The target is a transposase IS200-like domain-containing protein.

Target sequence: MAGYRTLRFAIARYLFHCRFAHRLNGGQEWFFHSCGGLMPNYRRAWMPGGTWFFTVALLQRRDNDLLTRRIDDLREAVRATRRAHPFIIHGWVVLPEHLHCVLELPPDDSDFALRWRLIKMGFSKRLPAGERLSASRRRRGERGIWQRRYWEHLIRDEADFAAHLDYVHFNPVKHGLAARVADWPYSTFHRHVQAGRYPEDWGG

Starting minibinder: MLFDIENMNEEERQASLEKLEEIGREKGFTKKELAKLLYLFRNASNVFGSGEPDPELKRKAKSAFENYLAKLKRKH

Predicted complex (target, then binder):
Amino acid sequence: MAGYRTLRFAIARYLFHCRFAHRLNGGQEWFFHSCGGLMPNYRRAWMPGGTWFFTVALLQRRDNDLLTRRIDDLREAVRATRRAHPFIIHGWVVLPEHLHCVLELPPDDSDFALRWRLIKMGFSKRLPAGERLSASRRRRGERGIWQRRYWEHLIRDEADFAAHLDYVHFNPVKHGLAARVADWPYSTFHRHVQAGRYPEDWGG
Amino acid sequence: MLFDIENMNEEERQASLEKLEEIGREKGFTKKELAKLLYLFRNASNVFGSGEPDPELKRKAKSAFENYLAKLKRKH
Repeated sequence: MAGYRTLRFAIARYLFHCRFAHRLNGGQEWFFHSCGGLMPNYRRAWMPGGTWFFTVALLQRRDNDLLTRRIDDLREAVRATRRAHPFIIHGWVVLPEHLHCVLELPPDDSDFALRWRLIKMGFSKRLPAGERLSASRRRRGERGIWQRRYWEHLIRDEADFAAHLDYVHFNPVKHGLAARVADWPYSTFHRHVQAGRYPEDWGG
Repeated sequence: MLFDIENMNEEERQASLEKLEEIGREKGFTKKELAKLLYLFRNASNVFGSGEPDPELKRKAKSAFENYLAKLKRKH
């Protein structure tokens, strides 16, 4: 694994390319550094409830494709949680056994731990009986299939946001699951392309 | 001067955020009020949310923004 060092390299490389491409395309710096329609605007509120990067993983990492195989159950668990405890999805990629996302929380309801508990529980409860949940996990209603801890990082500024959003969308290529970012279906990348925030051939 | 949240491109979204900040300065919104107002706008215009087939979530987000802006205009 060169995950942490690889992530830092990918983030630094993205920041360089974003600034370079913006100037080559005749754009403004965004703020002075903005990529125009390719990157999010600096006007995001970075503080009150926070914008956060997460990595959340299943307990069984090898030979497990549960998240992608059951993507509709995951989507519904996310939707149900959003209805009860709002959050903005800026980026989300689902891999067979883990996920990465960038989420923005409301200033007056910023409990991401509660949100992850509800998402994990909601997903686990929606699984068909054949997915082999233990009796103790079933009695508790969640967590038998998920790692207890997850990685969280508070996004500090627009550059940090752009770097983590890029990492999220590039991740399937990084893991060798797709040759191009556009080839991975379980990703917010496609909607960002439609919105003009990424070129379709980005990352690949 | 209505925000057409459902059909915004990124430039329109940025212009709307700037307008909301200007309204906040003119009307004297507090930092907390403005932060919540801007969050509600971003939630209602979120790229992933706007493309997700969940009309209830979309409607709630739009209403929350519109109602809070109206509340602030009445208060200030």

All structures and binding outcomes here are computed predictions, with nothing measured experimentally.

## Step 1: R42F and L57I

Binder R42, in helix 2, rests against target R44 and forms a salt bridge with target E104. Binder L57, in helix 3, lies against target R82 and R83. With R42F and L57I, predicted affinity decreases, and both changes are dropped.

I57 keeps the same partners, but F42 only grazes target I88. The binder shifts, its F48 meeting target H192 and its E52 losing a salt bridge to target R79. The lost charge pairs are a plausible cause, though neither change is tested alone.

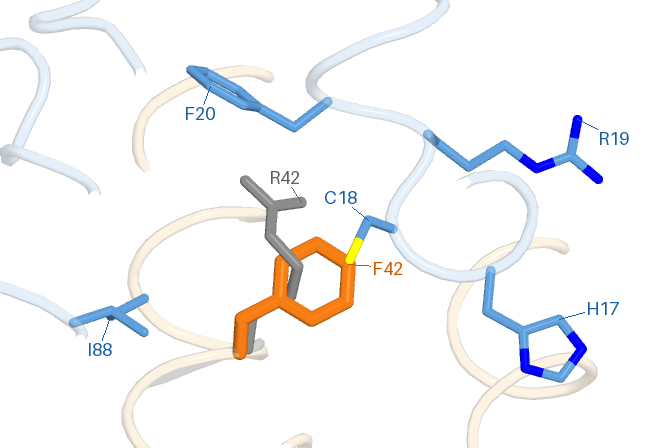
R42F near target R19, F20 and I88, with the old binder overlaid on the new pose (old side chain gray, new orange, target blue). Only one of the repeated predictions is pictured each time, with dashes for its possible hydrogen bonds; a bond that most other predictions lack is treated as absent in the text.

## Step 2: N46D

N46D puts a negative charge on a helix 2 residue that touches target I88. Predicted affinity decreases sharply, so N46 stays.

D46 still touches I88 and adds a hydrogen bond to the backbone of target I89. Binder Y39 and R42 also gain contacts as the pose moves, while E52 loses its bridge to target R79. The contacts do not readily explain so large a drop; partly burying a charge may be costly.

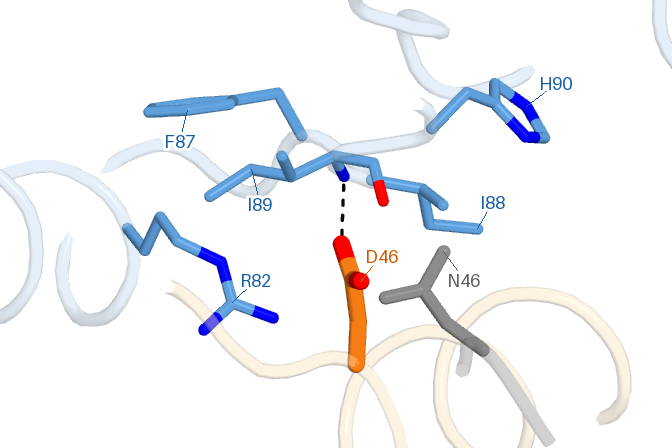
N46D beside target R82, I88 and I89.

## Step 3: Y39L and V47R

In helix 2, binder Y39 lies across target I88 and E104 through P107, and V47 touches target R197. Together, Y39L and V47R cause a large decrease in predicted affinity and are discarded.

The variant cannot be placed reliably, so its contacts are unknown. Losing a broad aromatic ring could be responsible, as could bringing a positive charge near R197.

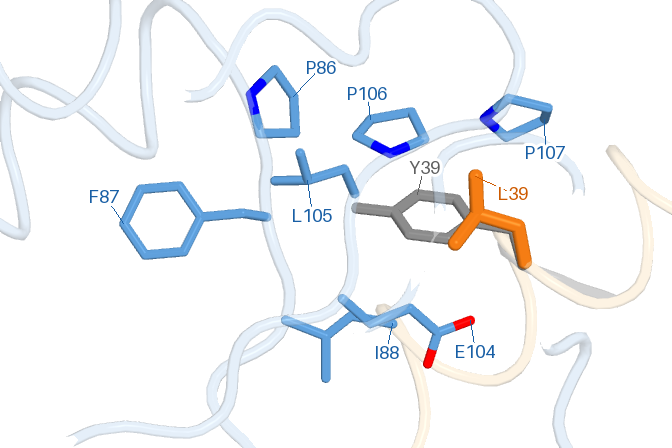
Y39L, overlaid on the earlier design's pose, with target I88 and E104 through P107.

## Step 4: Y39W and G49A

Y39W enlarges the ring on that same target patch, while G49A alters a helix 2 position with no stable target contact. Predicted affinity increases, making this the best design so far.

W39 keeps the tyrosine's partners, reaches target P86 and F87, and hydrogen bonds to the backbone of target L105. A49 remains out of contact. The indole's wider coverage probably helps, but alanine may also steady the helix, and the two effects cannot be separated.

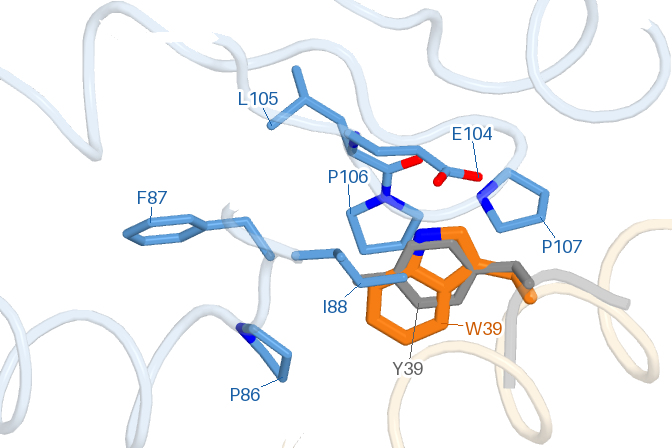
Y39W among target P86 through I88 and E104 through P107.

## Step 5: W39Y and G51D

W39Y takes the indole off that patch, and G51D alters a binder loop residue that just brushes target R191. The result is a steep decrease in predicted affinity, and neither change is kept.

Y39 gives up target P86, F87 and the L105 hydrogen bond, while D51 forms a salt bridge with R191. The new bridge may fail to repay the lost packing, or the loop may suffer without its flexible glycine.

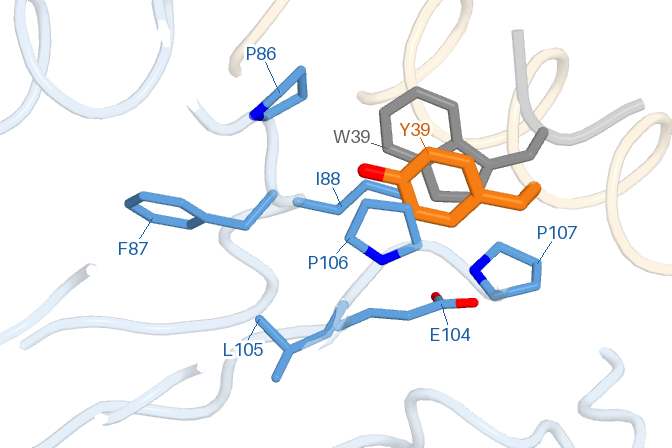
W39Y against target P86, F87, I88 and L105.

## Step 6: N43Y

Binder N43, one helical turn from W39, touches only target I88. With N43Y, predicted affinity increases, and the change joins W39 and A49 in the best design so far.

Y43 covers target P86, F87 and I88 and hydrogen bonds to the backbone of target R82. In the adjusted pose, binder R42 reaches target I88, binder N46 bonds to the target I89 backbone, and binder E52 settles against target R79. A ring likely suits this nonpolar stretch better than a small amide.

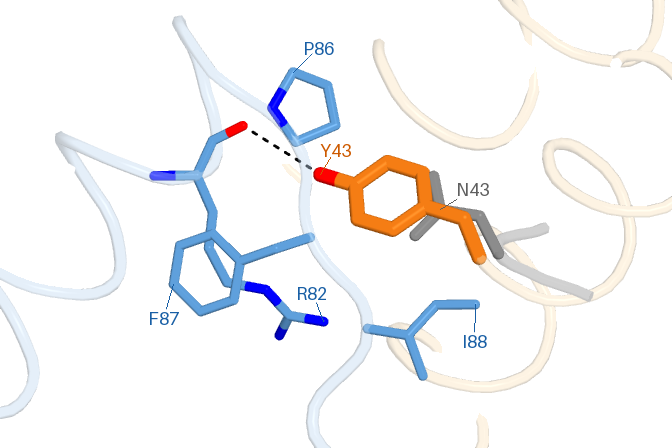
N43Y with target R82, P86, F87 and I88.

## Step 7: A35F

A35F adds a ring to helix 2 where alanine only skims target P107. Predicted affinity is essentially unchanged, so A35 stays.

F35 contacts target W46, P48 and P107, and a shift brings binder K36 against P107 too. The extra contacts bring no evident benefit.

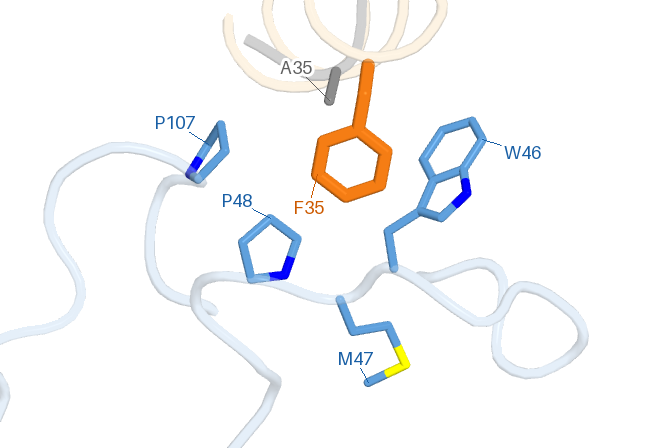
A35F near target W46, P48 and P107.

## Step 8: E52S

Binder loop residue E52 lies along target R79 and pairs with its charge. E52S leaves predicted affinity about level and is not adopted.

The pose moves, and S52 hardly reaches R79. This salt bridge appears dispensable here, perhaps because water competes for both charges, which also weakens it as an explanation for steps 1 and 2.

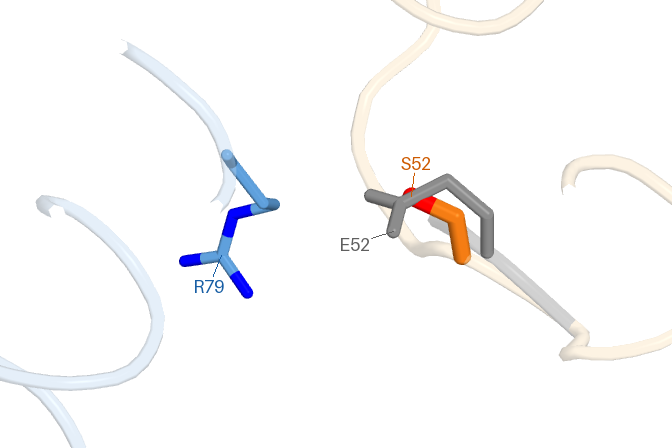
E52S beside target R79, with the old binder overlaid on the new pose.

## Step 9: G51D

G51D now comes alone, at a loop position with no lasting target contact in the best design so far. Predicted affinity holds steady, and G51 is retained.

The binder shifts, and D51 merely grazes target Q194, without the R191 bridge of step 5. The loop seems to tolerate aspartate in this background.

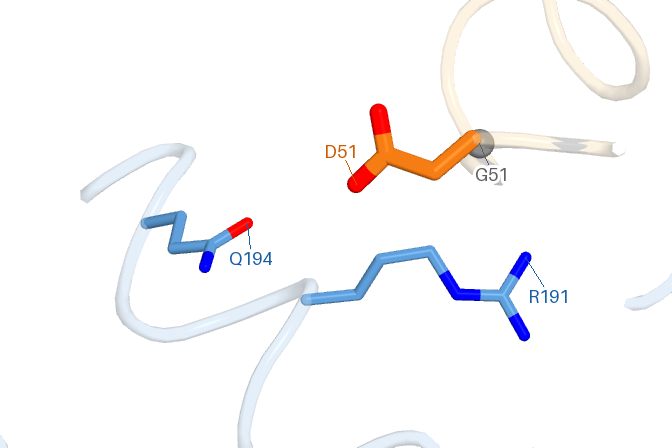
G51D near target R191 and Q194.

## Step 10: W39Y and S45A

Binder W39 spans target P86 through I88 and E104 through P107, while S45, also in helix 2, has no regular partner. After W39Y and S45A, predicted affinity is about the same, and neither is carried forward.

Y39 loses P86, F87 and the L105 hydrogen bond but bonds to the backbones of target I88 and E104. A45 makes no stable contact. The contrast with step 5 may arise because binder Y43 now covers P86 and F87, though the accompanying change also differs.

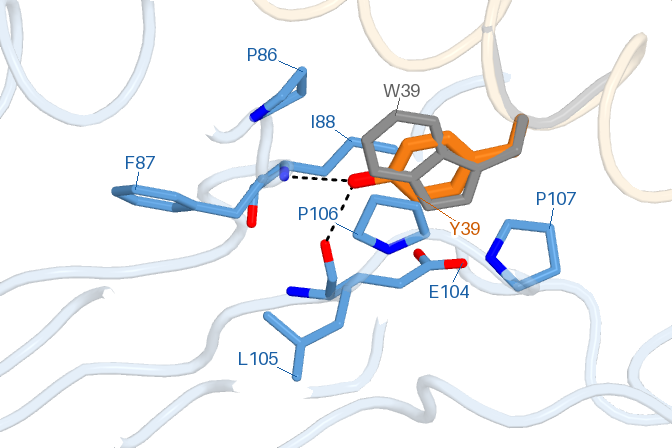
W39Y among target P86 through I88 and E104 through P107.

## Step 11: L38E and Y43F

L38E adds a charge at a helix 2 position lacking steady target contact. Y43F removes the hydroxyl from the residue that covers target P86 through I88 and bonds to the R82 backbone. Predicted affinity barely moves, and the best design so far stands.

E38 stays off the target, and F43 keeps the packing without the hydrogen bond. This suggests that the ring matters more than its hydroxyl.

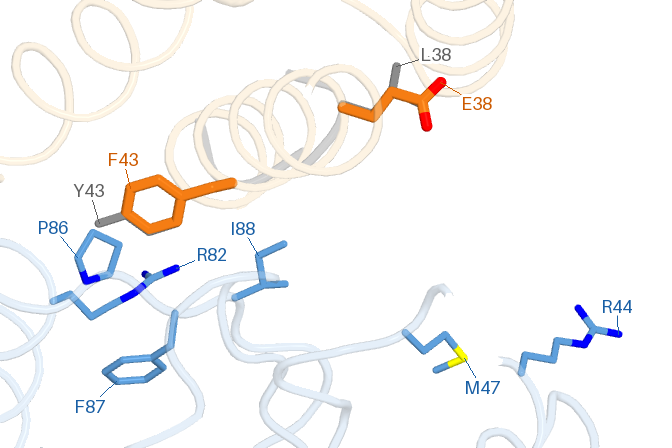
Y43F and L38E with target R44, M47, R82 and P86 through I88.

## Step 12: L38Q and V47E

L38Q alters the same noncontacting position, and V47E replaces a helix 2 valine that now lightly touches target R82. Predicted affinity decreases greatly, so both are dropped.

Q38 finds no partner, while E47 forms a salt bridge with target R197. The binder repositions, bringing its F48 onto target R191, H192 and R197. Meanwhile its R42 leaves target I88, and its E56 and K60 stop packing against target R83. Since position 38 tolerates glutamate in step 11, V47E is the likelier cause, perhaps by drawing the binder away from better contacts.

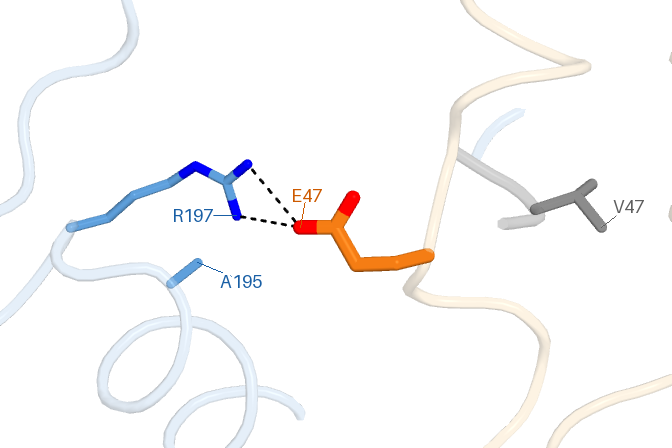
V47E near target A195 and R197, with the old binder overlaid on the new pose.

## Step 13: N46F

Binder N46 now touches target I88 and hydrogen bonds to target R82 and the I89 backbone. N46F decreases predicted affinity and is set aside.

F46 lies against all three residues, but its ring cannot make those bonds. As the pose shifts, binder Y43 loses its bond to R82 and binder K60 loses its packing with target R83. Taken with N46D, this suggests that the site prefers a compact, neutral, polar side chain.

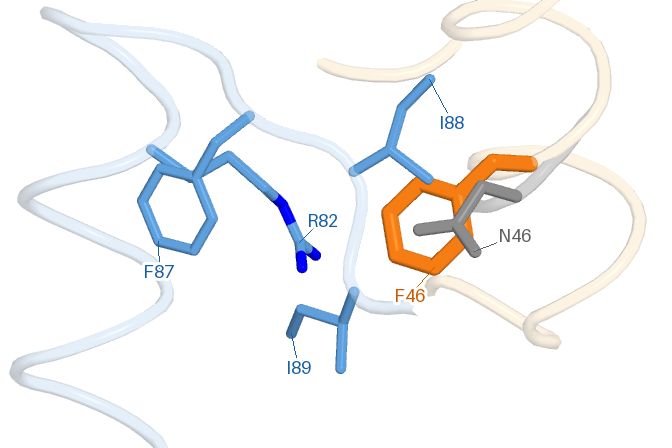
N46F beside target R82, I88 and I89.

## Step 14: A35G

A35G removes the helix 2 methyl group that skims target P107. There is no appreciable change in predicted affinity, and alanine stays.

In the shifted pose, G35 just brushes target W46. With both glycine and phenylalanine tolerated, position 35 appears peripheral.

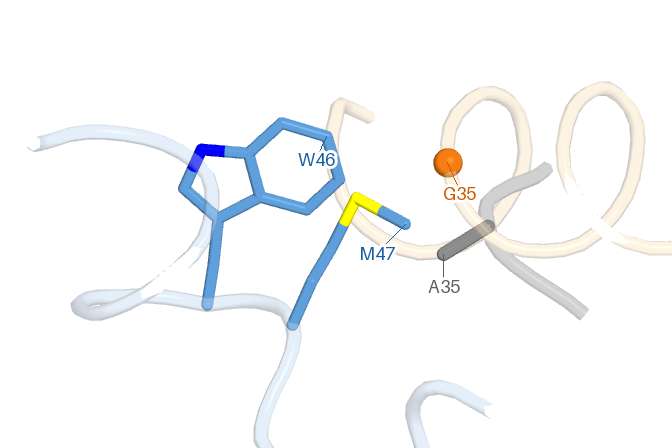
A35G near target W46 and M47.

## Step 15: K36M and E52D

Binder K36, in helix 2, forms a salt bridge with target D108, as loop residue E52 does with target R79. With K36M and E52D, predicted affinity remains comparable, and neither is kept.

M36 rests on target P107 and D108, D52 preserves the R79 bridge, and binder R42 gains a hydrogen bond to the backbone of target M39. The new contacts may offset the lost D108 bridge, or that bridge may contribute little.

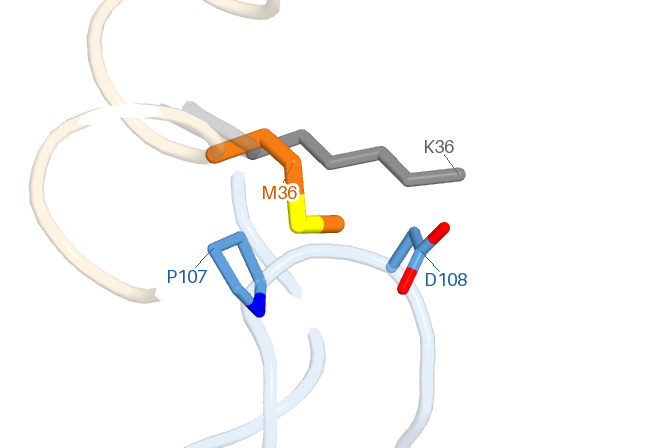
K36M beside target P107 and D108.

## Step 16: Y43I

Y43I puts a branched aliphatic side chain where tyrosine covers target P86 through I88 and bonds to the R82 backbone. A large decrease in predicted affinity follows, so Y43 remains.

I43 touches P86, F87 and I88 without the hydrogen bond, just as the tolerated F43 does, so the partners alone do not explain the drop. A flat ring probably fits this surface more closely than isoleucine can.

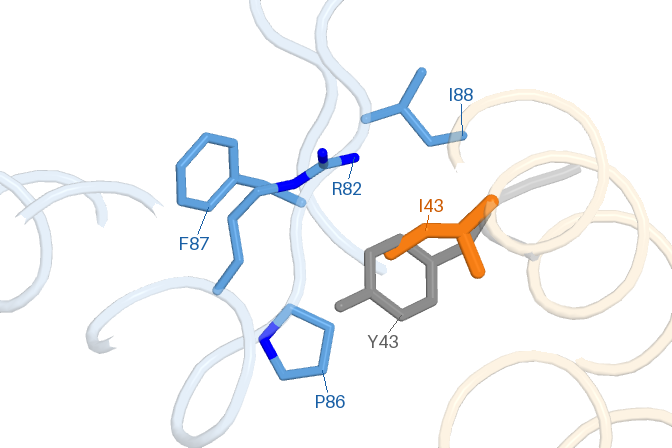
Y43I with target R82, P86, F87 and I88.

## Step 17: E56W

Binder E56, in helix 3, lies against target R83. Predicted affinity decreases with E56W, and the change is discarded.

W56 still touches R83, but the binder moves and its Y43 loses the bond to target R82. Since step 11 suggests that bond is dispensable, the added bulk or the loss of negative charge beside R83 seems a likelier cause.

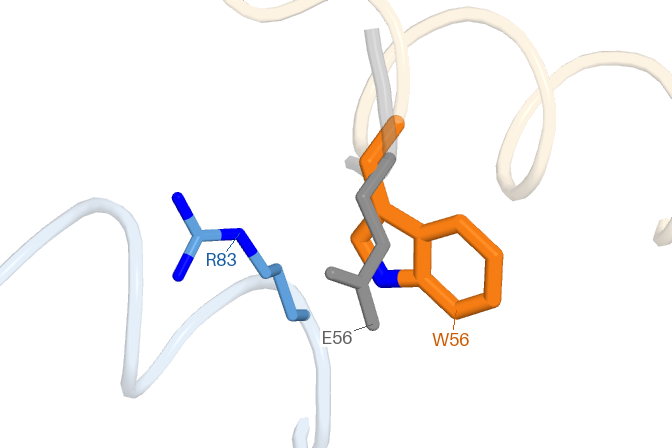
E56W beside target R83.

## The best design

The best design overall comes from step 6 and carries Y39W, N43Y and G49A. Its predicted affinity is far higher than the starting design's, and its interface is modelled with confidence.

Final sequence: MLFDIENMNEEERQASLEKLEEIGREKGFTKKELAKLLWLFRYASNVFASGEPDPELKRKAKSAFENYLAKLKRKH

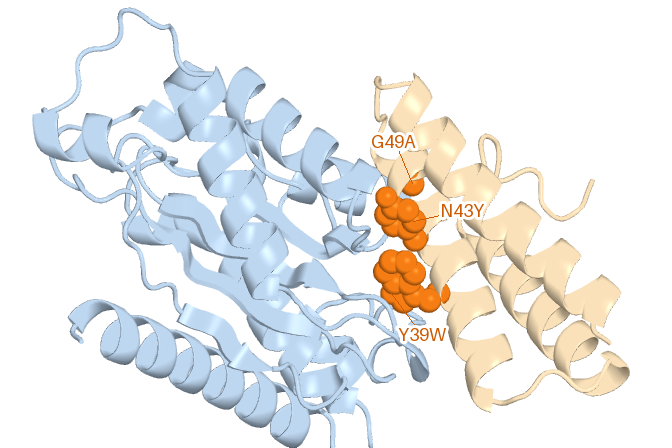
The final complex, with the target pale blue, the binder pale orange and side chains that differ from the start as orange spheres.

## What this target wants from a binder

The predictions favor a helix that lays two aromatic rings across target P86 through I88 and E104 through P107. Binder position 39 suits tryptophan, with tyrosine apparently adequate once Y43 is present. Position 43 suits tyrosine or phenylalanine, whereas isoleucine fares much worse. Beside these rings, the predictions favor asparagine at 46, hydrogen bonding to target R82 and I89, and probably arginine at 42, pairing with target E104.

Around this core, binder D54, E56, L57 and K60 meet the target's cluster of R79, R82 and R83, and binder E10 pairs with target R197. Binder positions 35, 36, 51 and 52 accept the substitutions tried in the best design without predicted gain.

The changes to avoid are aspartate or phenylalanine at 46, isoleucine at 43 and tryptophan at 56. Leucine at 39 and either charge at 47 are also suspect, although they appear only in paired changes. Extra contacts or a new salt bridge do not by themselves ensure higher predicted affinity, which seems to depend most on how well helix 2 fits around target I88.